Biochemist: Which surface of the target does this binder cover? The target is the multifunctional methyltransferase subunit TRM112-like protein from Protostomia, and the binder is a nanobody.

Target sequence: MKLLTHNMLTSNIIKGVTKGFPLKIVAKKVEVKEVDYNAAFIIKTLSRVDWPALHQAAIEVGHGEELPDELGEDFKENDTLLKKIHNALLQVEVIDGDLVCPESGRTFPISNGIPNMLLLEHEVGN

Starting nanobody: QVQLQESGGGLVQAGGSLRLSCAASGTISDDYSMGWYRQAPGKEREFVATIFFIGDTAYADSVKGRFTISRDNAKNTVYLQMNSLKPEDTAVYYCAVYKNFRFGIVGSPDYWGQGTQVTVSS

Computed backbone of the complex, before any changes:
Amino acid sequence: MKLLTHNMLTSNIIKGVTKGFPLKIVAKKVEVKEVDYNAAFIIKTLSRVDWPALHQAAIEVGHGEELPDELGEDFKENDTLLKKIHNALLQVEVIDGDLVCPESGRTFPISNGIPNMLLLEHEVGN
Amino acid sequence: QVQLQESGGGLVQAGGSLRLSCAASGTISDDYSMGWYRQAPGKEREFVATIFFIGDTAYADSVKGRFTISRDNAKNTVYLQMNSLKPEDTAVYYCAVYKNFRFGIVGSPDYWGQGTQVTVSS
């Protein structure tokens, strides 16, 4: 699971959950895999990314030291920062671990980099 | 608005294979995710697979290892390769699109296709 994918996930569909973002990461195995750098893609994608959630996720998987607490308005001109963001978003992968709803404590396993977000019918909100 | 058109459904013997296709058209963001759902007679619609715009995938346990989701970004098309089909896989299969950047894997898609029938004979 890439950290960009983590930023796209919520457990708010669980009945009674309204604060199911970001999901907590309990990483058991983390790998770094090469992905071609594209500054334009990173800049565009950051307009959609929740930065506090990405920063916290990177900390949880042992890659938070490379990211600032806040994303400054001049990030587009900082090529060193964009490469660090590229690494965190796209190259860091959680291979095995768990995703945990921060409100309900409901746990979803990650196996071979694939999160299992299967809910039972009675667990989904109407 | 997004328009979804599924194809590739039909009748197949148990142990056989089918490949479903879903073409998306209309107003779609560059970062949309797509999925497949299915509904058997008298049952609720269930999640089958999702492909995220960056290529990550997720599967229901019942189809994991037998079904493969993929996409062709140039054609805005998602595929479901279904192998080792069982009578229990008999359902109407729906293509789905998530317009929101954040969604649950077993969430409520924003757009649905018309569905394509898959029938697996014993």

Structural biologist: It covers the target's N-terminal helix and adjoining loop, part of another helix bearing Phe41, Lys44 and Arg48, and a loop near the C-terminus. Numbering is sequential along each chain, with no antibody scheme. All structures here come from a model, and the effects on binding are computed from them rather than measured.

Biochemist: What does S33L do in the binder's CDR1?

Structural biologist: It is predicted to impair binding. Ser33 only grazes the target's Met8, and with leucine the model cannot place the nanobody reliably. The contacts don't reveal why.

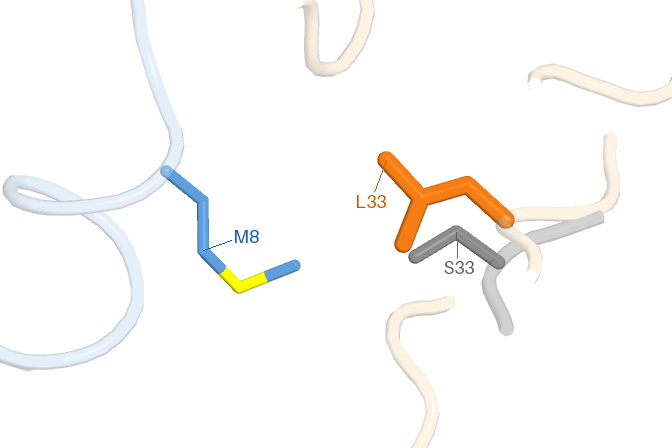
Close-up of S33L beside the target's Met8, with the old side chain gray, the new one orange and target residues blue. Only one of the repeated predictions is pictured each time, with dashes for its possible hydrogen bonds; only those that persist from model to model count as bonds in the text.

Biochemist: And S33K+F101G+F103Y+G107S?

Structural biologist: That variant is less likely to bind, by the model, and has no dependable pose. Glycine removes the CDR3 ring that rests on the target's Leu4, Met8 and Arg48. That is a plausible cost, but any of the four swaps could contribute.

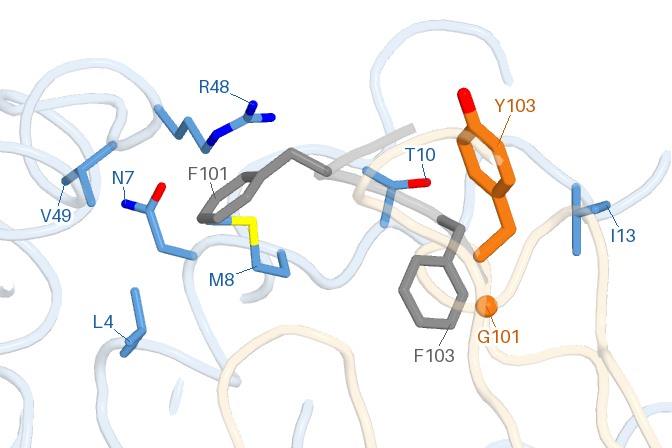
F103Y and F101G, shown with target residues including Leu4, Met8, Thr10 and Arg48.

Biochemist: How about F53A in CDR2?

Structural biologist: Predicted binding is impaired, and the pose becomes uncertain. Phe53 lies against the target's Met8 and Phe41, and alanine is probably too small to cover that hydrophobic surface.

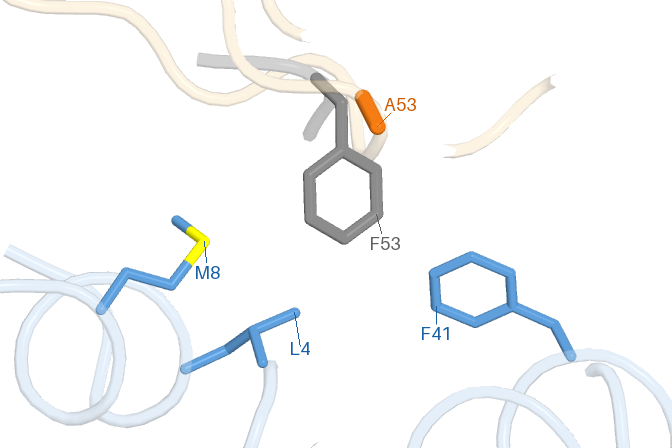
F53A with the target's Leu4, Met8 and Phe41.

Biochemist: What happens with F103V in CDR3?

Structural biologist: The prediction is about the same. Phe103 makes a backbone-to-backbone hydrogen bond with the target's Met8; valine keeps it and adds another with Thr10. Such bonds need no aromatic ring, which may explain the tolerance. The starting sequence remains the working design.

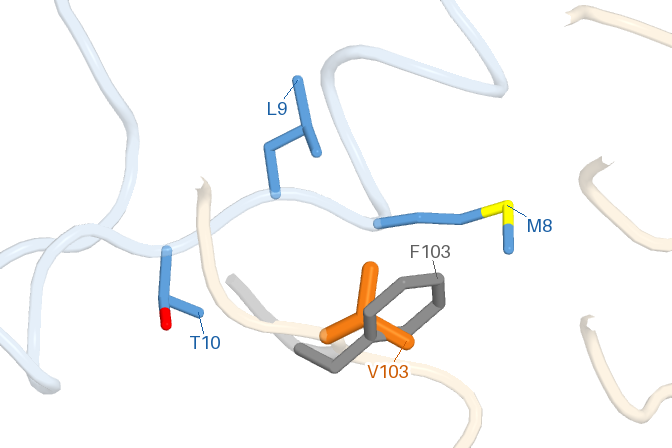
F103V alongside the target's Met8, Leu9 and Thr10.

Biochemist: And T57E in CDR2?

Structural biologist: Predicted binding hardly moves, so the swap is left out. Threonine skims the target's Ile114 and Pro115, and glutamate skims only Ile114, so the new charge finds no partner.

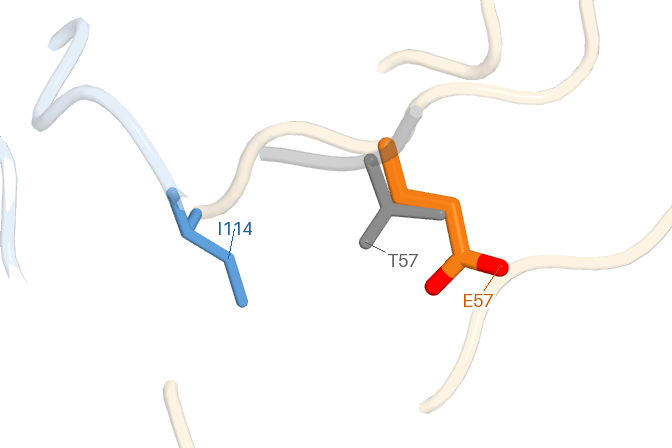
T57E near the target's Ile114.

Biochemist: What about V106L in CDR3?

Structural biologist: By the model, it is about as likely to bind. Valine touches the target's Leu118, and leucine reaches Leu119 as well, but the extra contact brings no clear gain. Valine stays.

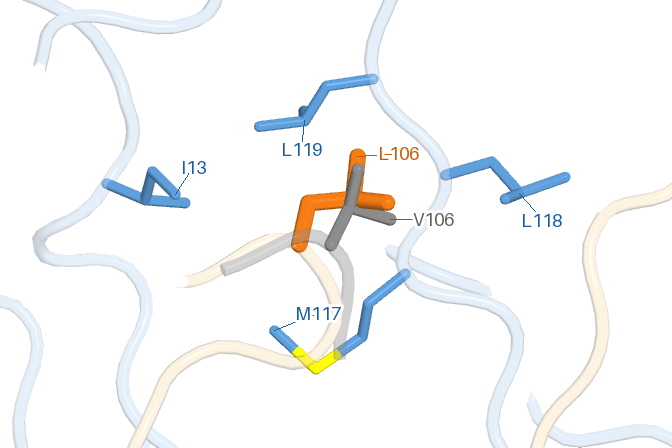
V106L with the target's Ile13, Met117, Leu118 and Leu119.

Biochemist: What does A58I do in CDR2?

Structural biologist: It is predicted to improve binding greatly. Alanine scarcely reaches the target's Ile114 and Pro115, whereas isoleucine settles against Pro115 and Met117. The larger hydrophobic side chain probably fills spare room there. Although the binder's Glu44 and Val106 lose their packing on the target's Glu121 and Leu118, this becomes the working design.

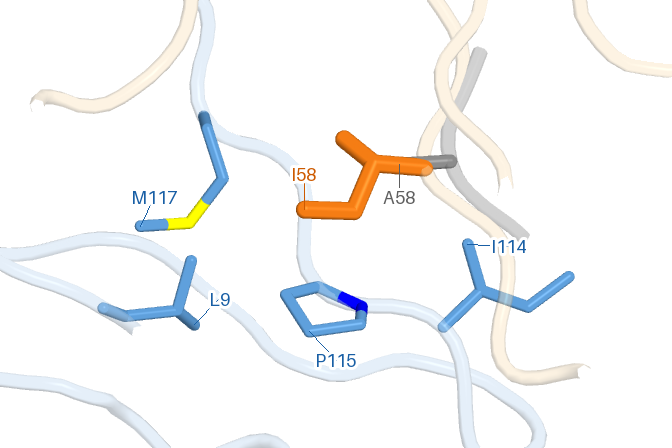
A58I with the target's Leu9, Ile114, Pro115 and Met117.

Biochemist: And D56S on that background?

Structural biologist: The variant is much less likely to bind, by the model, and no convincing pose emerges. The binder's Asp56 forms a salt bridge with the target's Lys2 and hydrogen bonds to the Lys2 backbone and to Thr5. Serine, shorter and uncharged, presumably cannot sustain that network.

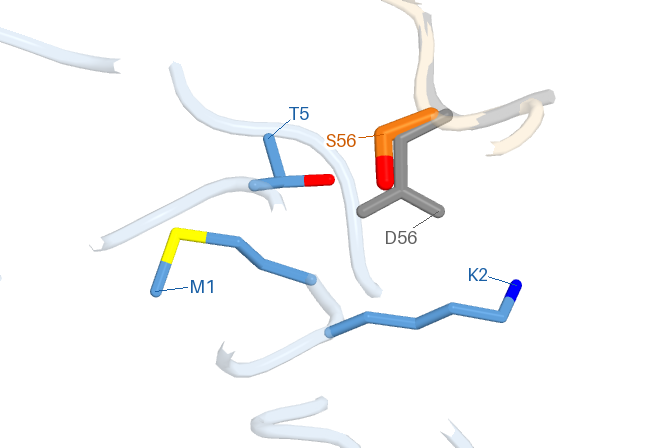
D56S laid onto the earlier design's pose, with the target's Met1, Lys2 and Thr5.

Biochemist: How does F53S fare?

Structural biologist: It is predicted to impair binding severely, leaving the pose unresolved. In the working design, Phe53 covers the target's Leu4, Met8 and Phe41. Serine, like alanine, lacks the nonpolar bulk this patch seems to need.

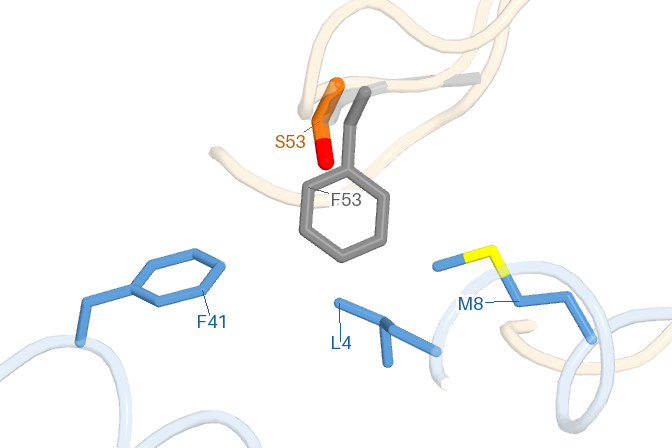
F53S with the target's Leu4, Met8 and Phe41.

Biochemist: And next door, F52M?

Structural biologist: Predicted binding is heavily impaired. Methionine touches the same target residues as phenylalanine, Thr5, Met8 and Leu9, though the binder's Ile58 loses Met117. A flat, rigid ring may fit better than a flexible chain, but the contacts alone don't explain so large a drop.

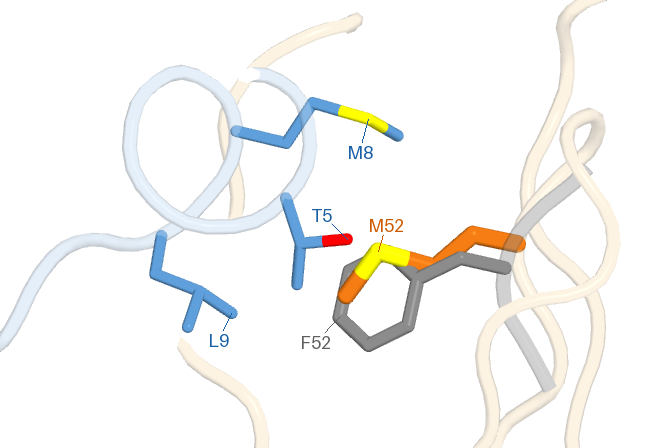
F52M with the target's Thr5, Met8 and Leu9.

Biochemist: What about G104S in CDR3?

Structural biologist: That variant is more likely to bind, by the model. Glycine just brushes the target's Thr10. Serine hydrogen bonds to Thr10 and to the backbone of Thr10, Asn12 and Ile13, and also leans on Ile13. A small hydroxyl side chain appears to suit this loop's exposed polar groups. The swap joins the working design, even though the binder's Ile58 loses Met117 here too.

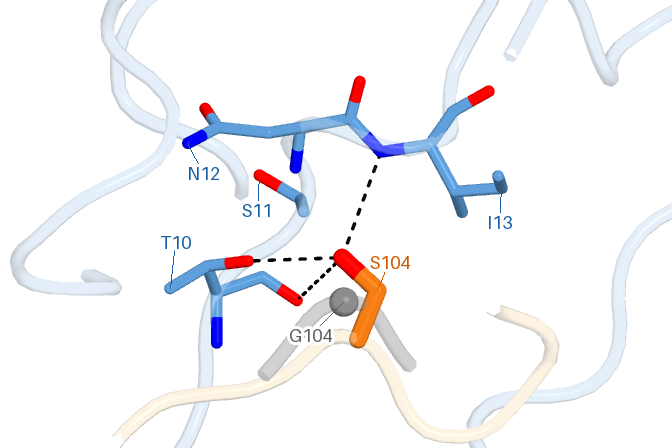
G104S with the target's Thr10, Ser11, Asn12 and Ile13.

Biochemist: And F101L?

Structural biologist: It is predicted to impair binding sharply, with no trustworthy pose. The binder's Phe101 spans the target's Leu4, Met8, Arg48 and Val49. Leucine is hydrophobic too, so the ring's breadth or shape probably matters.

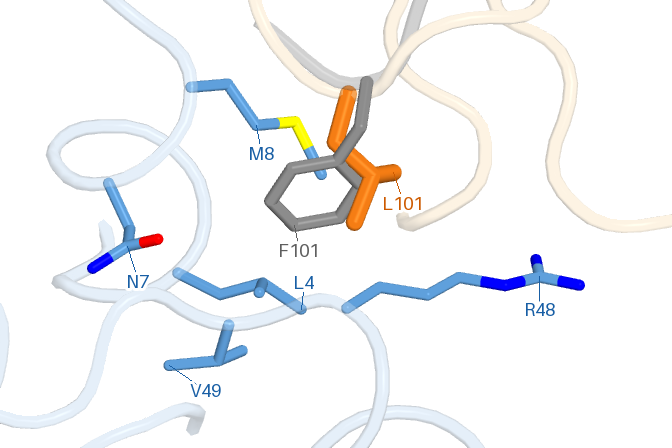
F101L with the target's Leu4, Asn7, Met8, Arg48 and Val49.

Biochemist: What comes of S33I+I54V+V106G?

Structural biologist: Together they are predicted to improve binding, and all three enter the working design. Ile33 packs against the target's Met8, which serine only grazed. Val54 keeps the target's Lys2 and Leu90, gives up Leu4 and Thr5, and gains a hydrogen bond to Lys2 involving the backbone. Position 106 makes only glancing contact before and after.

Elsewhere, the binder's Asp31 gains packing on Arg48, while Phe53 loses Leu4 and Met8. Its Asp56 picks up Met1, loses the Lys2 salt bridge and nears the target's like-charged Glu93. No single swap can take the credit, and since leucine at 33 fared poorly, bulk alone is an unlikely explanation there.

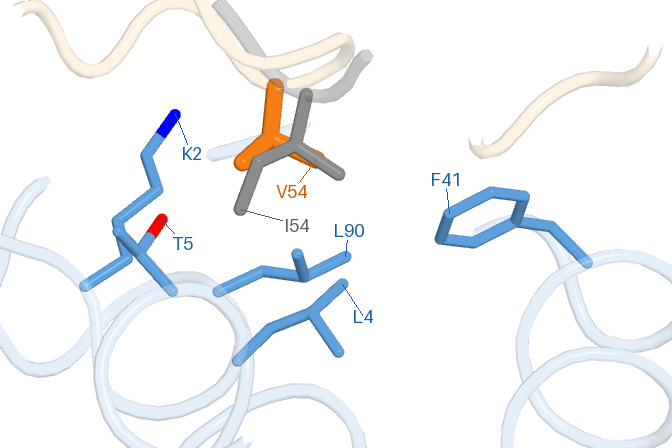
I54V with the target's Lys2, Leu4, Thr5, Phe41 and Leu90.

Biochemist: And Y32N+M34R+F103Y+S104T?

Structural biologist: The model rates this variant more likely to bind, so it becomes the working design. Binder positions 32 and 34 have no consistent target contact either way. Tyr103 preserves the backbone bonds to the target's Met8 and Thr10 and the packing on Leu9. Thr104 trades serine's hydrogen bond to Thr10 for packing on Ile13. The binder's Phe47 also gains Leu118, and Val54 regains Leu4. Added nonpolar contact may help, but the swaps' effects cannot be separated.

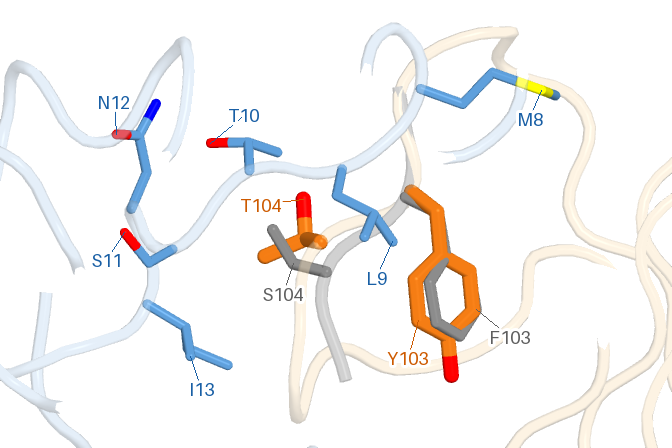
F103Y and S104T with the target's stretch from Met8 to Ile13.

Biochemist: What about D31Y+F52V+I58L+I105T?

Structural biologist: The set is predicted to impair binding greatly. Tyr31 exchanges a salt bridge with the target's Arg48 for packing on Lys44, Thr45 and Arg48 and a hydrogen bond to Thr45. Val52 loses Leu9, while Leu58 touches Pro115 as well as Met117. Ile105 had a backbone bond with Thr10 and nestled among Thr10, Ser11, Phe108, Met117 and Leu119; threonine retains only Met117.

The binder's Arg102 gains a hydrogen bond to Asn7, but Asp30 loses its bridge to Lys44, Val54 loses Phe41, and Phe101 loses Leu4. Weaker packing and lost charge pairs could both contribute.

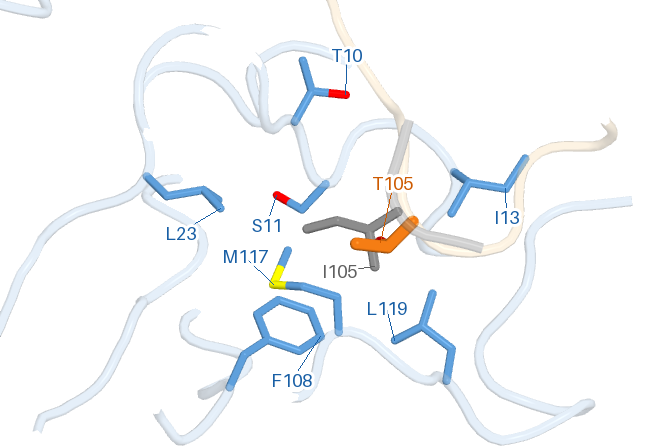
I105T with target residues including Thr10, Ser11, Phe108, Met117 and Leu119.

Biochemist: And D30F in CDR1?

Structural biologist: Predicted binding is essentially unchanged. A salt bridge with the target's Lys44 gives way to packing on Phe41 and Lys44, apparently an even trade. The working design keeps aspartate.

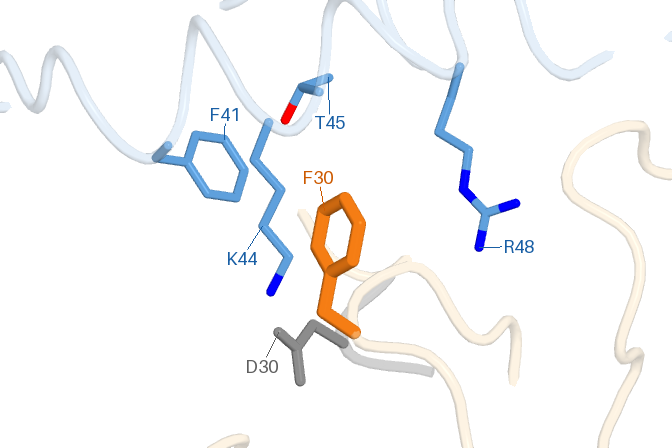
D30F with the target's Phe41, Lys44, Thr45 and Arg48.

Biochemist: How does F52R+Y59S+I105N do?

Structural biologist: It is far less likely to bind, by the model, which finds no reliable pose. Phe52 sat on the target's Thr5, Met8 and Leu9, Tyr59 on Ile114, and Ile105 among Phe108, Met117 and Leu119. Charged or polar replacements probably suit these largely hydrophobic sites poorly, though the blame cannot be apportioned.

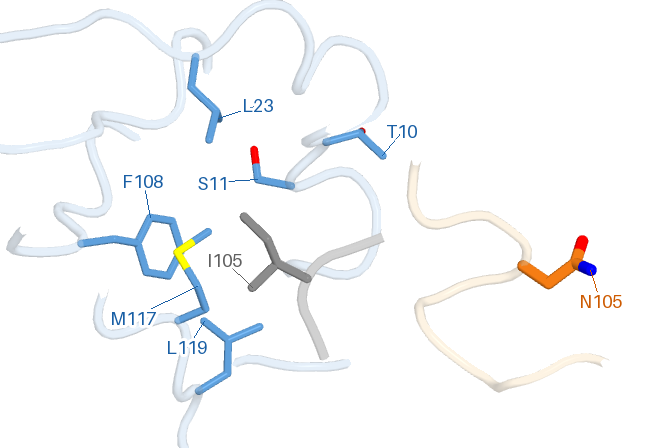
I105N laid onto the earlier design's pose, with target residues including Thr10, Phe108, Met117 and Leu119.

Biochemist: Which design comes out best overall?

Structural biologist: The one carrying Y32N+S33I+M34R+I54V+A58I+F103Y+S104T+V106G. It is predicted to bind far better than the start, and its modelled interface is confident.

Its sequence is: QVQLQESGGGLVQAGGSLRLSCAASGTISDDNIRGWYRQAPGKEREFVATIFFVGDTIYADSVKGRFTISRDNAKNTVYLQMNSLKPEDTAVYYCAVYKNFRYTIGGSPDYWGQGTQVTVSS

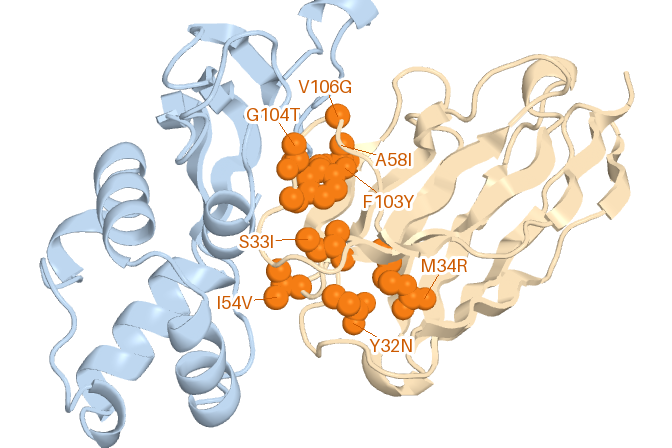
The whole final complex, with the target pale blue, the binder pale orange and side chains that differ from the start as orange spheres.

Biochemist: So what does this target want from a binder?

Structural biologist: The predictions favor phenylalanines at binder positions 52, 53 and 101, covering the hydrophobic surface around the target's Leu4, Met8, Leu9 and Phe41. They favor Asp56 hydrogen bonding to Lys2 and Thr5, isoleucine at 58 against Met117, and a small hydroxyl-bearing residue at 104 beside Thr10 and Ile13. Position 103 appears to work mainly through its backbone. Ile105 near Phe108 and Leu119, and Asp31 paired with Arg48, look worth keeping, though they change only alongside other swaps. Positions 30, 57 and 106 tolerate the alternatives tried.

By the model, the things to avoid are leucine at 33, serine at 56, and smaller or nonaromatic replacements for those three phenylalanines, even hydrophobic ones.